A site that mixes exposed aliphatic side chains with charged residues and loop backbone poses a dual problem: a binder must cover nonpolar surface while finding partners for the polar groups it buries. Here the site lay on the C-terminal cupin domain of a type II phosphomannose isomerase from Pseudomonadota, and the binder was a nanobody.

Target sequence: MANTYKRGDKDNRPWGTWEVLDAGDNFCVKRICVTPGNILSLQSHNFRSEHWIIVKGEAVVTLGEEKIVKKADESVYIPVKTKHRIQNDTKENMEFIEIQTGDNLDENDIIRYEDVYGRTK

Starting nanobody: QVQLQESGGGLVQAGGSLRLSCAVSGITVDDIAMYWYRQAPGKQRELVAIIAIGGNTEYADSAKGRFTISRDNTKNTVYLQMDNLKPEDTAVYYCNAFRRGVNYWGQGTQVTVSS

The predicted pose of the binder on its target:
């Protein structure tokens, strides 16, 4: 089992911040803040699933090929190998808790779908 | 009501450039995330570029370094500058917005890149 995340890991990004609140062999919990008007990259993971709970504000979530609005107190489940993105289309901060589950929570287990038009084979 | 109208498509030789425009009414272009999609014959509609409300952009890998999404708030218009065009860029290009759970699409503009 591999888990490269550890409690207290964090980063400031142009779109906001993330922080690992806790991590174990088969889970990772992050607090993620997305500042007004910003988006995160479209991605998927081969070995983990994710549970998102919106705790502040409102999000537009891409899940597979669909866009969905999620408000505070609402959640979304992201199965392994499922394309997903979150974005803040409002004038206020958006914050959500991400719970990652799986037997391999390597930070490098990420596929970014920036080339979806014939070069992602 | 949000309405989108694309223009600027056409026939161009490989290596050439086109600039697509999407005239927007019913909302200010800096109050909504704006998207460009394309659909080649026999293929699913695919994301090309996004400009977020805050101005940050993201591109499909096939477009990165060649295409630039932008907006002009005074004309309430979104643009897609396409440089170094290739035959595989041939598609109908759609402007898109998503607000309150609803997708808004333009009619599309054809881009054809000859070899």
């Amino acid at each position: 089992m591999a888990n490269t995340y550890k409690r207290g890991d964090k980063d400031n990004r142009p779109w906001g911040t993330w922080e690992v609140l806790d991590a174990g062999d088969n889970f990772c919990v992050k607090r993620i803040c997305v500042t007004p008007g910003n988006i995160l990259s479209l991605q998927s993971h081969n070995f983990r699933s994710e549970h998102w709970i919106i705790v502040k504000g409102e999000a537009v979530v891409t899940l597979g090929e669909e866009k969905i609005v999620k408000k505070a107190d609402e959640s979304v489940y992201i199965p392994v190998k499922t394309k997903h993105r979150i974005q803040n289309d409002t004038k206020e901060n958006m914050e959500f808790i991400e719970i990652q589950t799986g037997d391999n929570l390597d930070e490098n287990d990420i596929i970014r779908y920036e080339d979806v038009y014939g070069r992602t084979k | 009501q949000v309405q989108l109208q694309e223009s600027g498509g056409g026939l161009v030789q490989a290596g050439g450039s086109l600039r697509l425009s999407c005239a927007v009414s019913g909302i200010t272009v800096d109050d909504i995330a704006m998207y460009w999609y394309r659909q080649a014959p026999g293929k699913q509609r695919e994301l090309v570029a996004i400009i977020a409300i805050g101005g940050n952009t993201e591109y499909a890998d096939s477009a990165k370094g060649r295409f630039t999404i932008s907006r002009d708030n005074t004309k309430n218009t979104v643009y897609l500058q396409m440089d170094n065009l290739k035959p595989e860029d041939t598609a109908v290009y759609y402007c898109n917005a998503f607000r309150r759970g609803v997708n808004y699409w333009g009619q599309g503009t054809q881009v054809t890149v000859s070899s």

All structures and outcomes came from prediction, with nothing measured in an assay. Each variant was built on and compared with the incumbent, the best design so far. Numbering is sequential along each chain and follows no antibody scheme.

## Variant 1: p.Tyr59Ala

Binder Tyr59, in CDR2, only grazed target Glu114. Its truncation to alanine was computed to be strongly favorable, and the edit was carried forward. Ala59 lightly touched target Tyr113 and Glu114, while binder Asp61 gained packing against Tyr113. Removing the ring probably let this stretch settle closer to the target loop.

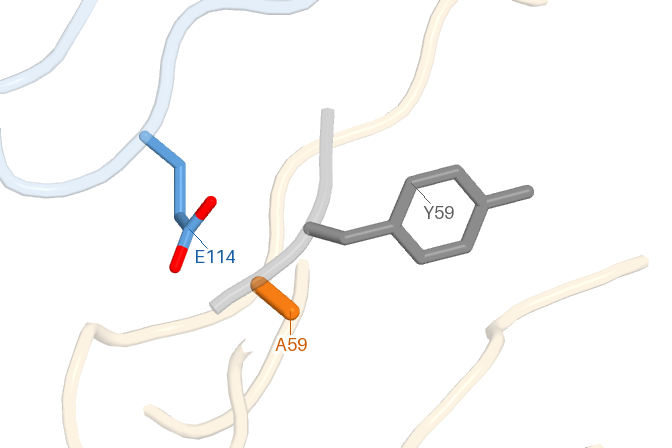
The p.Tyr59Ala edit beside Glu114, with the old side chain gray, the new one orange and the target residue blue. Dashes in these pictures mark polar contacts in a single prediction; only those that persist from model to model count as bonds in the text.

## Variant 2: p.Glu58Phe/p.Phe98Glu

Binder Glu58 (CDR2) contacted target Ile39, Ser41 and Glu114, hydrogen-bonded to the Leu42 backbone and formed a salt bridge with Arg85. Binder Phe98 (CDR3) covered target Val60, Lys67, Ile68 and Val69. Exchanging them was computed to be highly unfavorable. No reliable pose emerged, plausibly because both a charge pair and a nonpolar contact were removed.

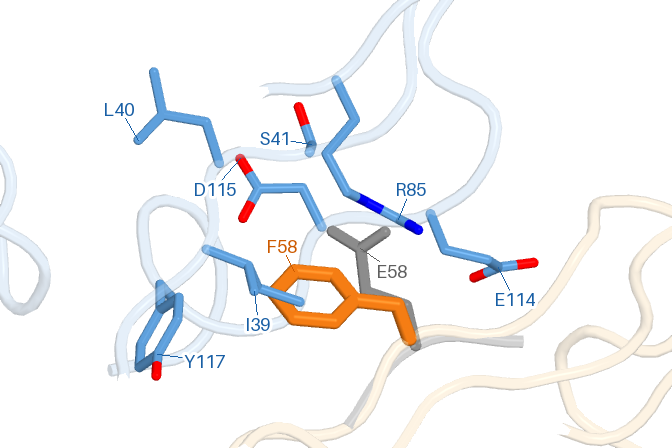
The p.Glu58Phe edit overlaid on the incumbent's pose, near target Ile39, Ser41, Arg85 and Glu114.

## Variant 3: p.Tyr35Asn/p.Ala52Phe

Binder Tyr35 (CDR1) lay against target Lys67 and hydrogen-bonded to Gln87, while binder Ala52 (CDR2) rested on target Ile39. The pair of edits was computed to be strongly unfavorable, and the complex could not be modelled confidently. Asparagine may have been too short, or phenylalanine too bulky.

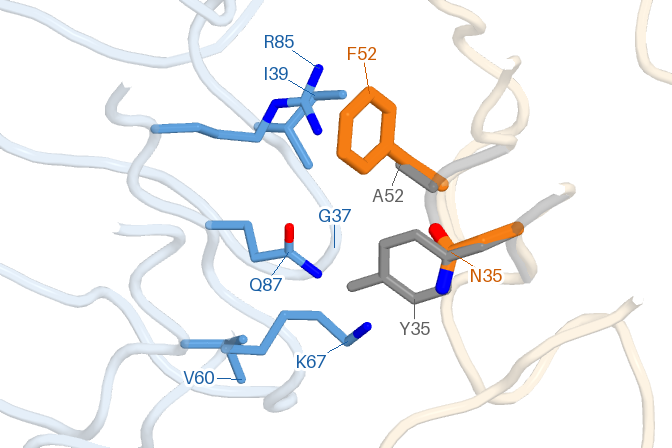
The p.Tyr35Asn/p.Ala52Phe edits overlaid on the incumbent's pose, with target Ile39, Lys67 and Gln87.

## Variant 4: p.Ile50Tyr/p.Gly101Arg

Binder Ile50 (CDR2) sat against target Ile39 and Arg85, and binder Gly101 (CDR3) skimmed target Val69. Enlarging both was computed to be very unfavorable. The binder's placement became uncertain, so crowding by either side chain remained only a possible explanation.

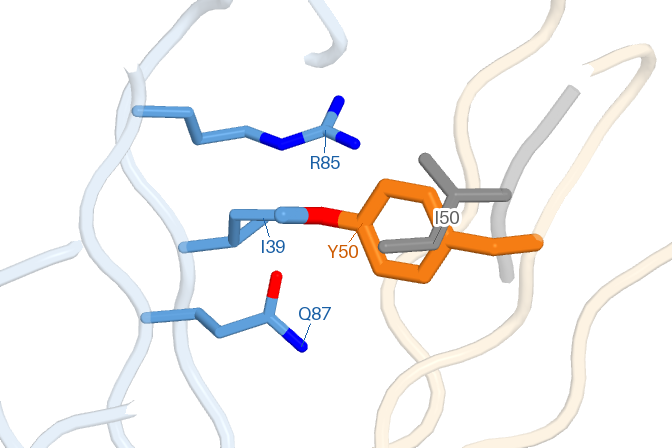
The p.Ile50Tyr edit with target Ile39, Arg85 and Gln87.

## Variant 5: p.Asn56Gln/p.Glu58Trp

In CDR2, Asn56 contacted target Tyr117, and Glu58 paired with target Arg85. The variant was computed to be unfavorable. In a shifted pose, Gln56 hydrogen-bonded to target Asn38 and touched Val116 and Tyr117, while Trp58 lay along target residues 114–116. Binder Asp31 gained a salt bridge to target Lys91. These gains apparently did not offset losing the Arg85 pairing and the contacts of binder Ile50, Asp61 and Asn96 with target Ile39, Tyr113 and Lys67, respectively.

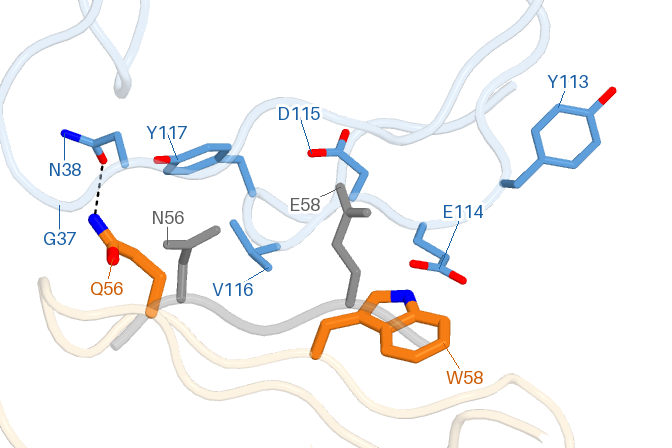
The p.Asn56Gln/p.Glu58Trp edits with target Asn38 and Tyr113 through Tyr117.

## Variant 6: p.Tyr35Asn/p.Arg100Tyr

Binder Tyr35 engaged target Lys67 and Gln87, whereas Arg100 in CDR3 scarcely reached target Val69. Replacing both was computed to be strongly unfavorable and left no dependable pose. The edit shared with variant 3 cast suspicion on Asn35, though neither variant isolated it.

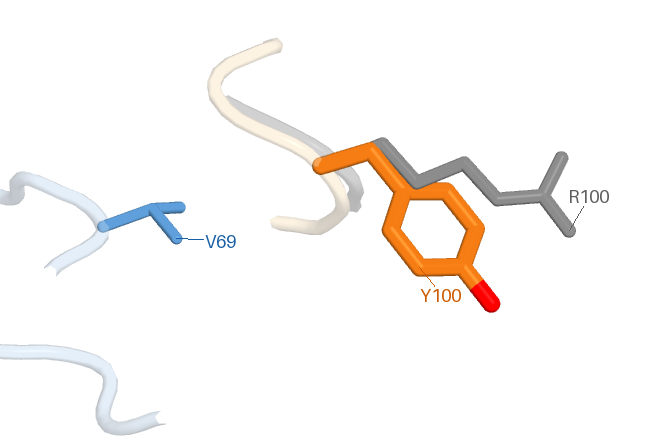
The p.Arg100Tyr edit overlaid on the incumbent's pose, near target Val69.

## Variant 7: p.Phe98Tyr/p.Arg100Tyr

Binder Phe98 covered the patch around target Val60 and Val69, with binder Arg100 at its edge. Two tyrosines were computed to be highly unfavorable. No trustworthy geometry resulted. Burying a hydroxyl at position 98 could have been costly, but Tyr100 could also have been responsible.

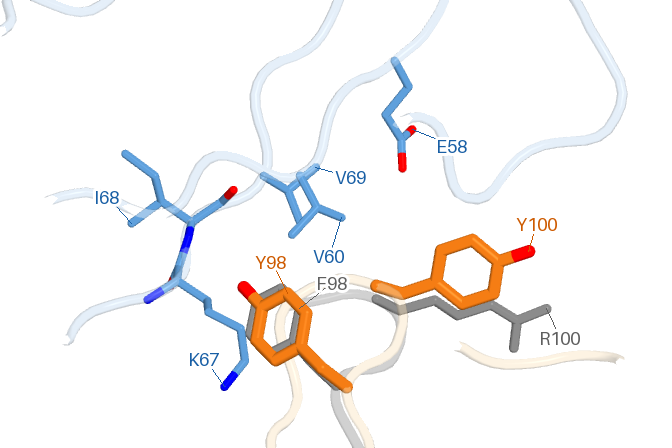
The p.Phe98Tyr/p.Arg100Tyr edits overlaid on the incumbent's pose, with target Val60, Lys67, Ile68 and Val69.

## Variant 8: p.Asn103Glu

Asn103 in CDR3 hydrogen-bonded to target Lys67. Glutamate here was computed to be unfavorable, even though it formed a salt bridge with the same lysine. A carboxylate is harder to strip of water than an amide, and the charge pair may not have repaid that cost.

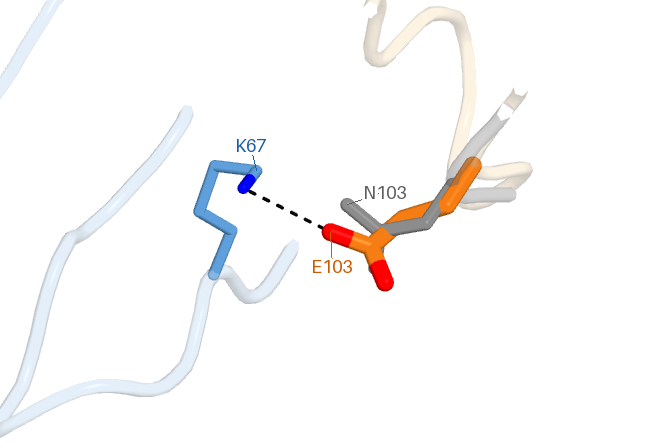
The p.Asn103Glu edit with target Lys67.

## Variant 9: p.Ala52Thr/p.Glu58Tyr

Binder Ala52 touched target Ile39, and binder Glu58 bonded to target Arg85 and the Leu42 backbone. This combination was computed to be unfavorable. Thr52 kept the Ile39 contact and hydrogen-bonded to the target Gly37 backbone, while Tyr58 lay on target residues 114–116. Binder Asp31 and Ile53 gained contacts with target Lys91 and Thr90, respectively. Losing the glutamate's bonds and the backbone bond from binder Gly54 to Gly37 probably outweighed these additions.

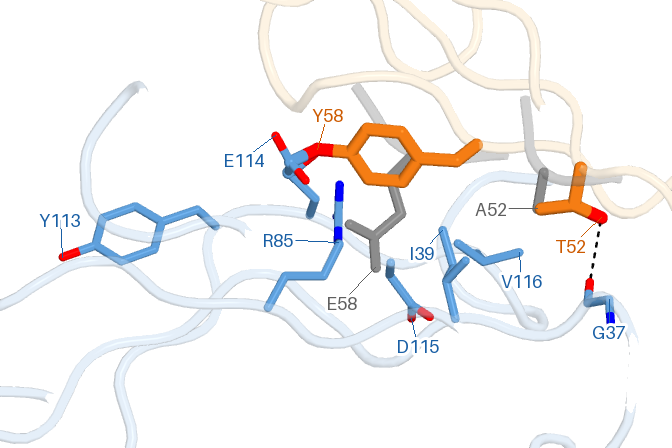
The p.Ala52Thr/p.Glu58Tyr edits with target Gly37, Ile39, Arg85 and Glu114 through Val116.

## Variant 10: p.Asn96Ala

Asn96 in CDR3 supplied another hydrogen bond to target Lys67. This single edit was computed to be strongly unfavorable, and no convincing complex was predicted. The amide therefore appeared to be an important partner for the lysine, a role that a methyl group cannot fill.

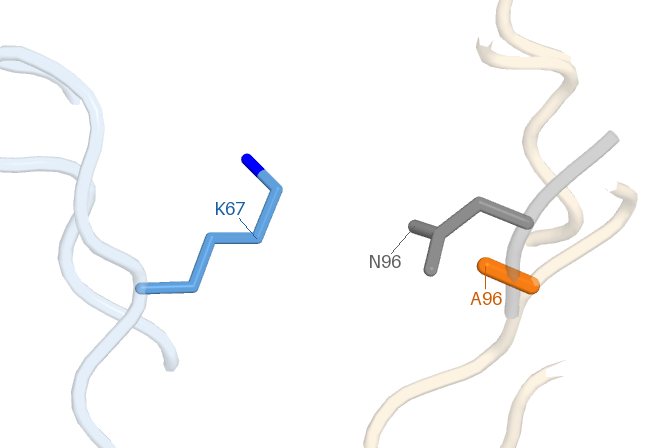
The p.Asn96Ala edit with target Lys67.

## Variant 11: p.Ile50Asp/p.Glu58Asp

Binder Ile50 and Glu58 both contacted target Ile39 and Arg85. Aspartate at both positions was computed to be very unfavorable. Asp50 took over the Arg85 salt bridge but left Ile39, and Asp58 touched target Val116 and Glu114, close to the latter's negative charge. Lost nonpolar packing and repulsion were the likely costs.

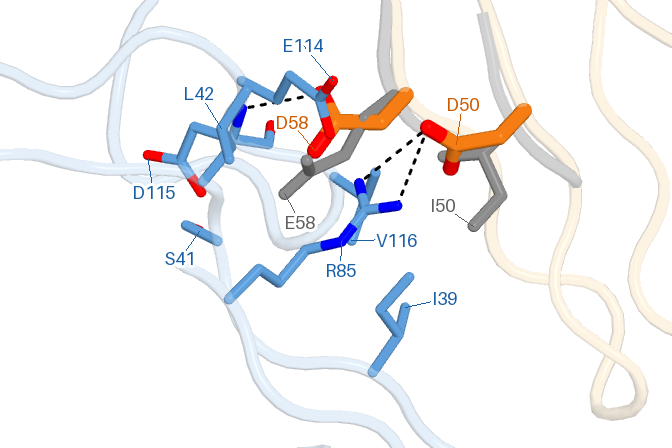
The p.Ile50Asp/p.Glu58Asp edits with target Ile39, Arg85, Glu114 and Val116.

## Variant 12: p.Ile50Val/p.Ile53Pro

In CDR2, Ile50 lay against target Ile39 and Arg85, and Ile53 against target Gly37 and Asp89. The edits were computed to be highly unfavorable. Val50 hardly reached its partners, whereas Pro53 retained both. Thinner packing may have mattered, as may proline's restriction of the loop backbone.

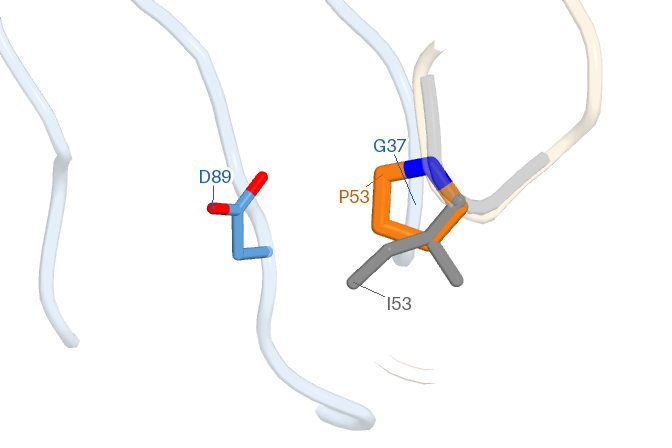
The p.Ile53Pro edit with target Gly37 and Asp89.

## Variant 13: p.Ile50Val/p.Ala52Val

Binder Ile50 and Ala52 shared target Ile39. Shortening one and enlarging the other was computed to be strongly unfavorable, with no reliable pose. Together with variant 12, this suggested that position 50 needed the reach of isoleucine, although Val50 was not tested alone.

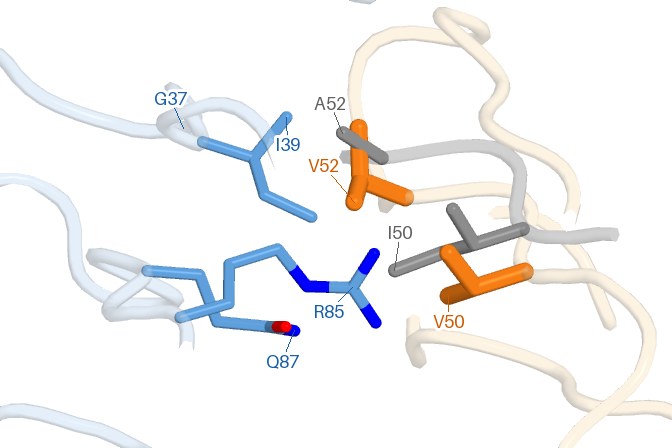
The p.Ile50Val/p.Ala52Val edits with target Gly37, Ile39, Arg85 and Gln87.

## Variant 14: p.Asn56Pro/p.Asn103His

Binder Asn56 touched target Tyr117, and binder Asn103 hydrogen-bonded to target Lys67. Their replacement was computed to be very unfavorable. The arrangement of the chains was uncertain. Proline may have distorted CDR2, or histidine may have fitted poorly beside the lysine.

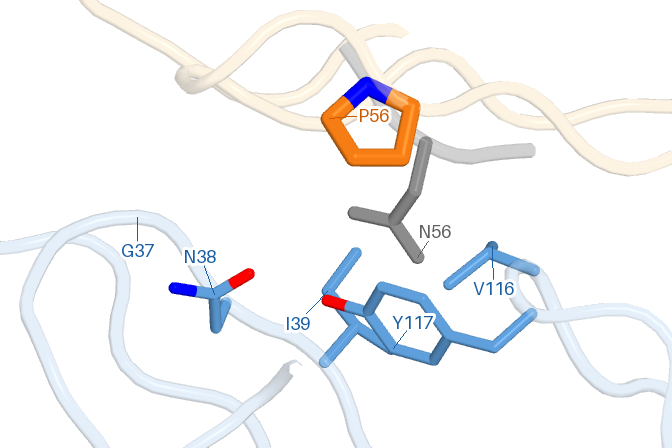
The p.Asn56Pro edit with target Asn38, Val116 and Tyr117.

## Variant 15: p.Ile53Gln/p.Asn56Gly

Binder Ile53 contacted target Gly37 and Asp89, while binder Asn56 leaned on target Tyr117. The variant was computed to be favorable and became the incumbent. Gln53 kept both neighbors, Gly56 made no consistent contact, and binder Glu58 lost its salt bridge with target Arg85. The contacts did not explain the gain, though glutamine might better suit the polar surroundings and glycine might relax the turn.

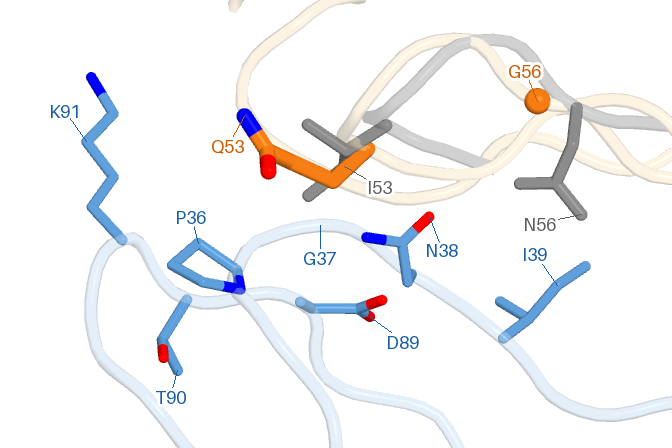
The p.Ile53Gln/p.Asn56Gly edits with target Gly37, Asn38 and Asp89.

## Variant 16: p.Ile32Val/p.Gly54Ala

Ile32 in CDR1 brushed target Asp89, and Gly54 in CDR2 shared a backbone hydrogen bond with target Gly37. Together the edits were computed to be favorable, and both were retained. Val32 remained peripheral, while Ala54 kept the bond and added packing on Gly37. Binder Gln53 lost its packing on Asp89. The added methyl plausibly improved the fit, but its effect was not isolated.

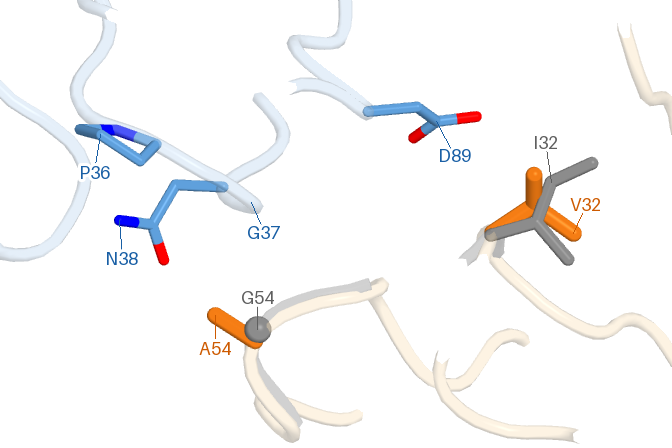
The p.Ile32Val/p.Gly54Ala edits with target Pro36, Gly37, Asn38 and Asp89.

## Variant 17: p.Tyr35Gln

Binder Tyr35 still lay on target Lys67 and hydrogen-bonded to Gln87. Glutamine was computed to be unfavorable. Gln35 bonded to Lys67 instead, and binder Tyr37 and Asn103 lost their bonds to that lysine. Binder Gln53 gained packing and a hydrogen bond at target Asp89. The ring seemed to help organize the network around Lys67.

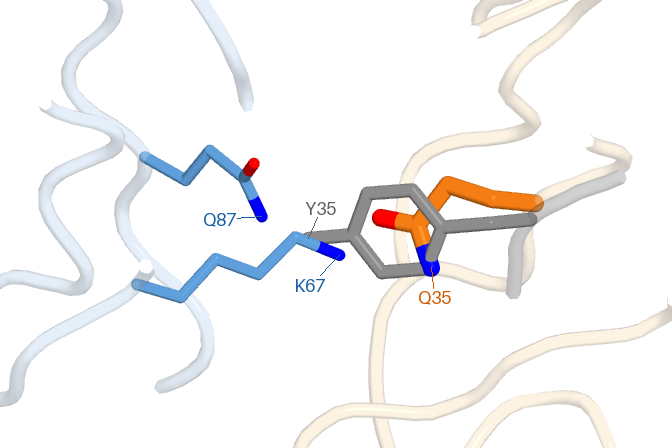
The p.Tyr35Gln edit with target Lys67 and Gln87.

## Variant 18: p.Asp31Val

Asp31 in CDR1 made only glancing contact with target Asp89. Valine was computed to be roughly neutral and was not adopted. It was just as peripheral, which suggested that charge here mattered little in this pose.

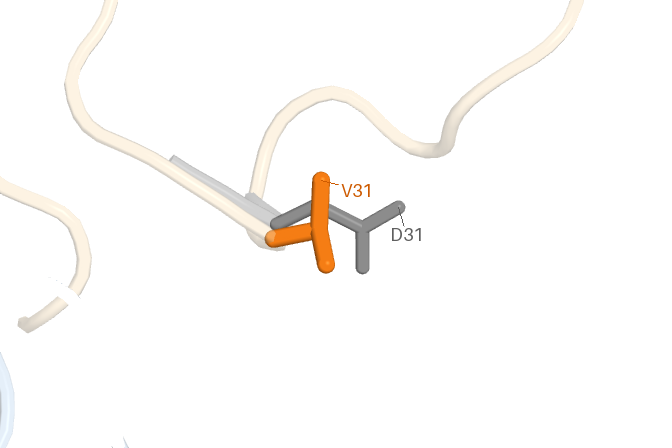
The p.Asp31Val edit, with no target residue near enough to be drawn.

## Variant 19: p.Ala54Leu

Binder Ala54 both packed against target Gly37 and bonded to its backbone. Leucine was computed to be strongly unfavorable. It kept the packing but lost the bond, while binder Gln53 gained packing and a hydrogen bond at target Asp89. The larger side chain probably pushed the two backbones apart.

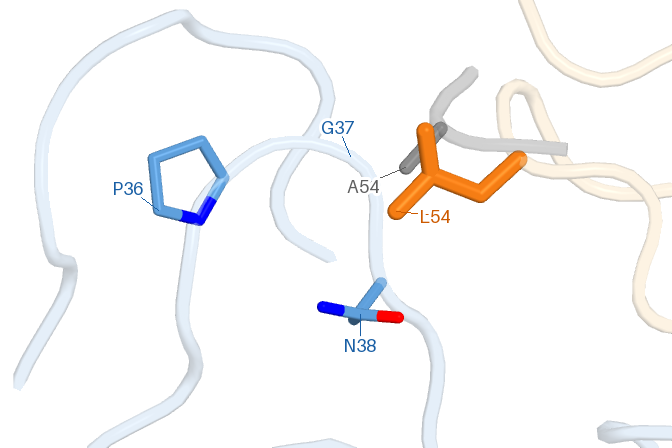
The p.Ala54Leu edit with target Pro36, Gly37 and Asn38.

## The best design and the target's preferences

Variant 16 was the best overall. Its accumulated edits, p.Ile32Val/p.Ile53Gln/p.Gly54Ala/p.Asn56Gly/p.Tyr59Ala, were computed to be strongly favorable relative to the start.

Final nanobody: QVQLQESGGGLVQAGGSLRLSCAVSGITVDDVAMYWYRQAPGKQRELVAIIAQAGGTEAADSAKGRFTISRDNTKNTVYLQMDNLKPEDTAVYYCNAFRRGVNYWGQGTQVTVSS

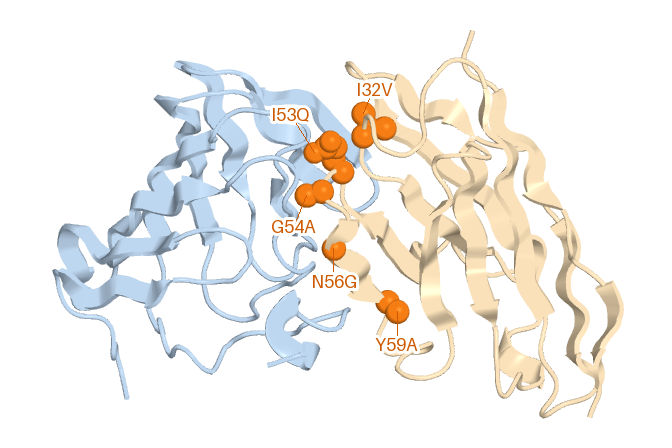
The final complex, with the target pale blue, the binder pale orange and the side chains that differ from the start as orange spheres.

In this confidently predicted interface, binder Gln53 and Ala54 made backbone hydrogen bonds with target Gly37, as did binder Ala59 and Asp61 with target Asp115 and Tyr113, respectively. The salt bridge from binder Glu58 to target Arg85 was present again.

The predictions favored surrounding target Lys67 with neutral polar partners: binder Tyr37, Asn96 and Asn103, together with Tyr35, which also reached target Gln87. They favored alanine at binder positions 54 and 59, where the backbones met. On the weaker evidence of paired edits, they favored nonpolar Phe98 over the target's Val60 and Val69, Ile50 and Ala52 against its Ile39, and Glu58 beside its Arg85, along with Gln53 and Gly56 in the CDR2 turn.

The predictions argued against removing the binder's Asn96 amide or Tyr35 ring, placing an acid at 103, or putting leucine at 54. Combinations that altered Ile50, Glu58 or Phe98, enlarged Ala52 or put proline in CDR2 were also disfavored, and a new salt bridge did not by itself predict a better interface.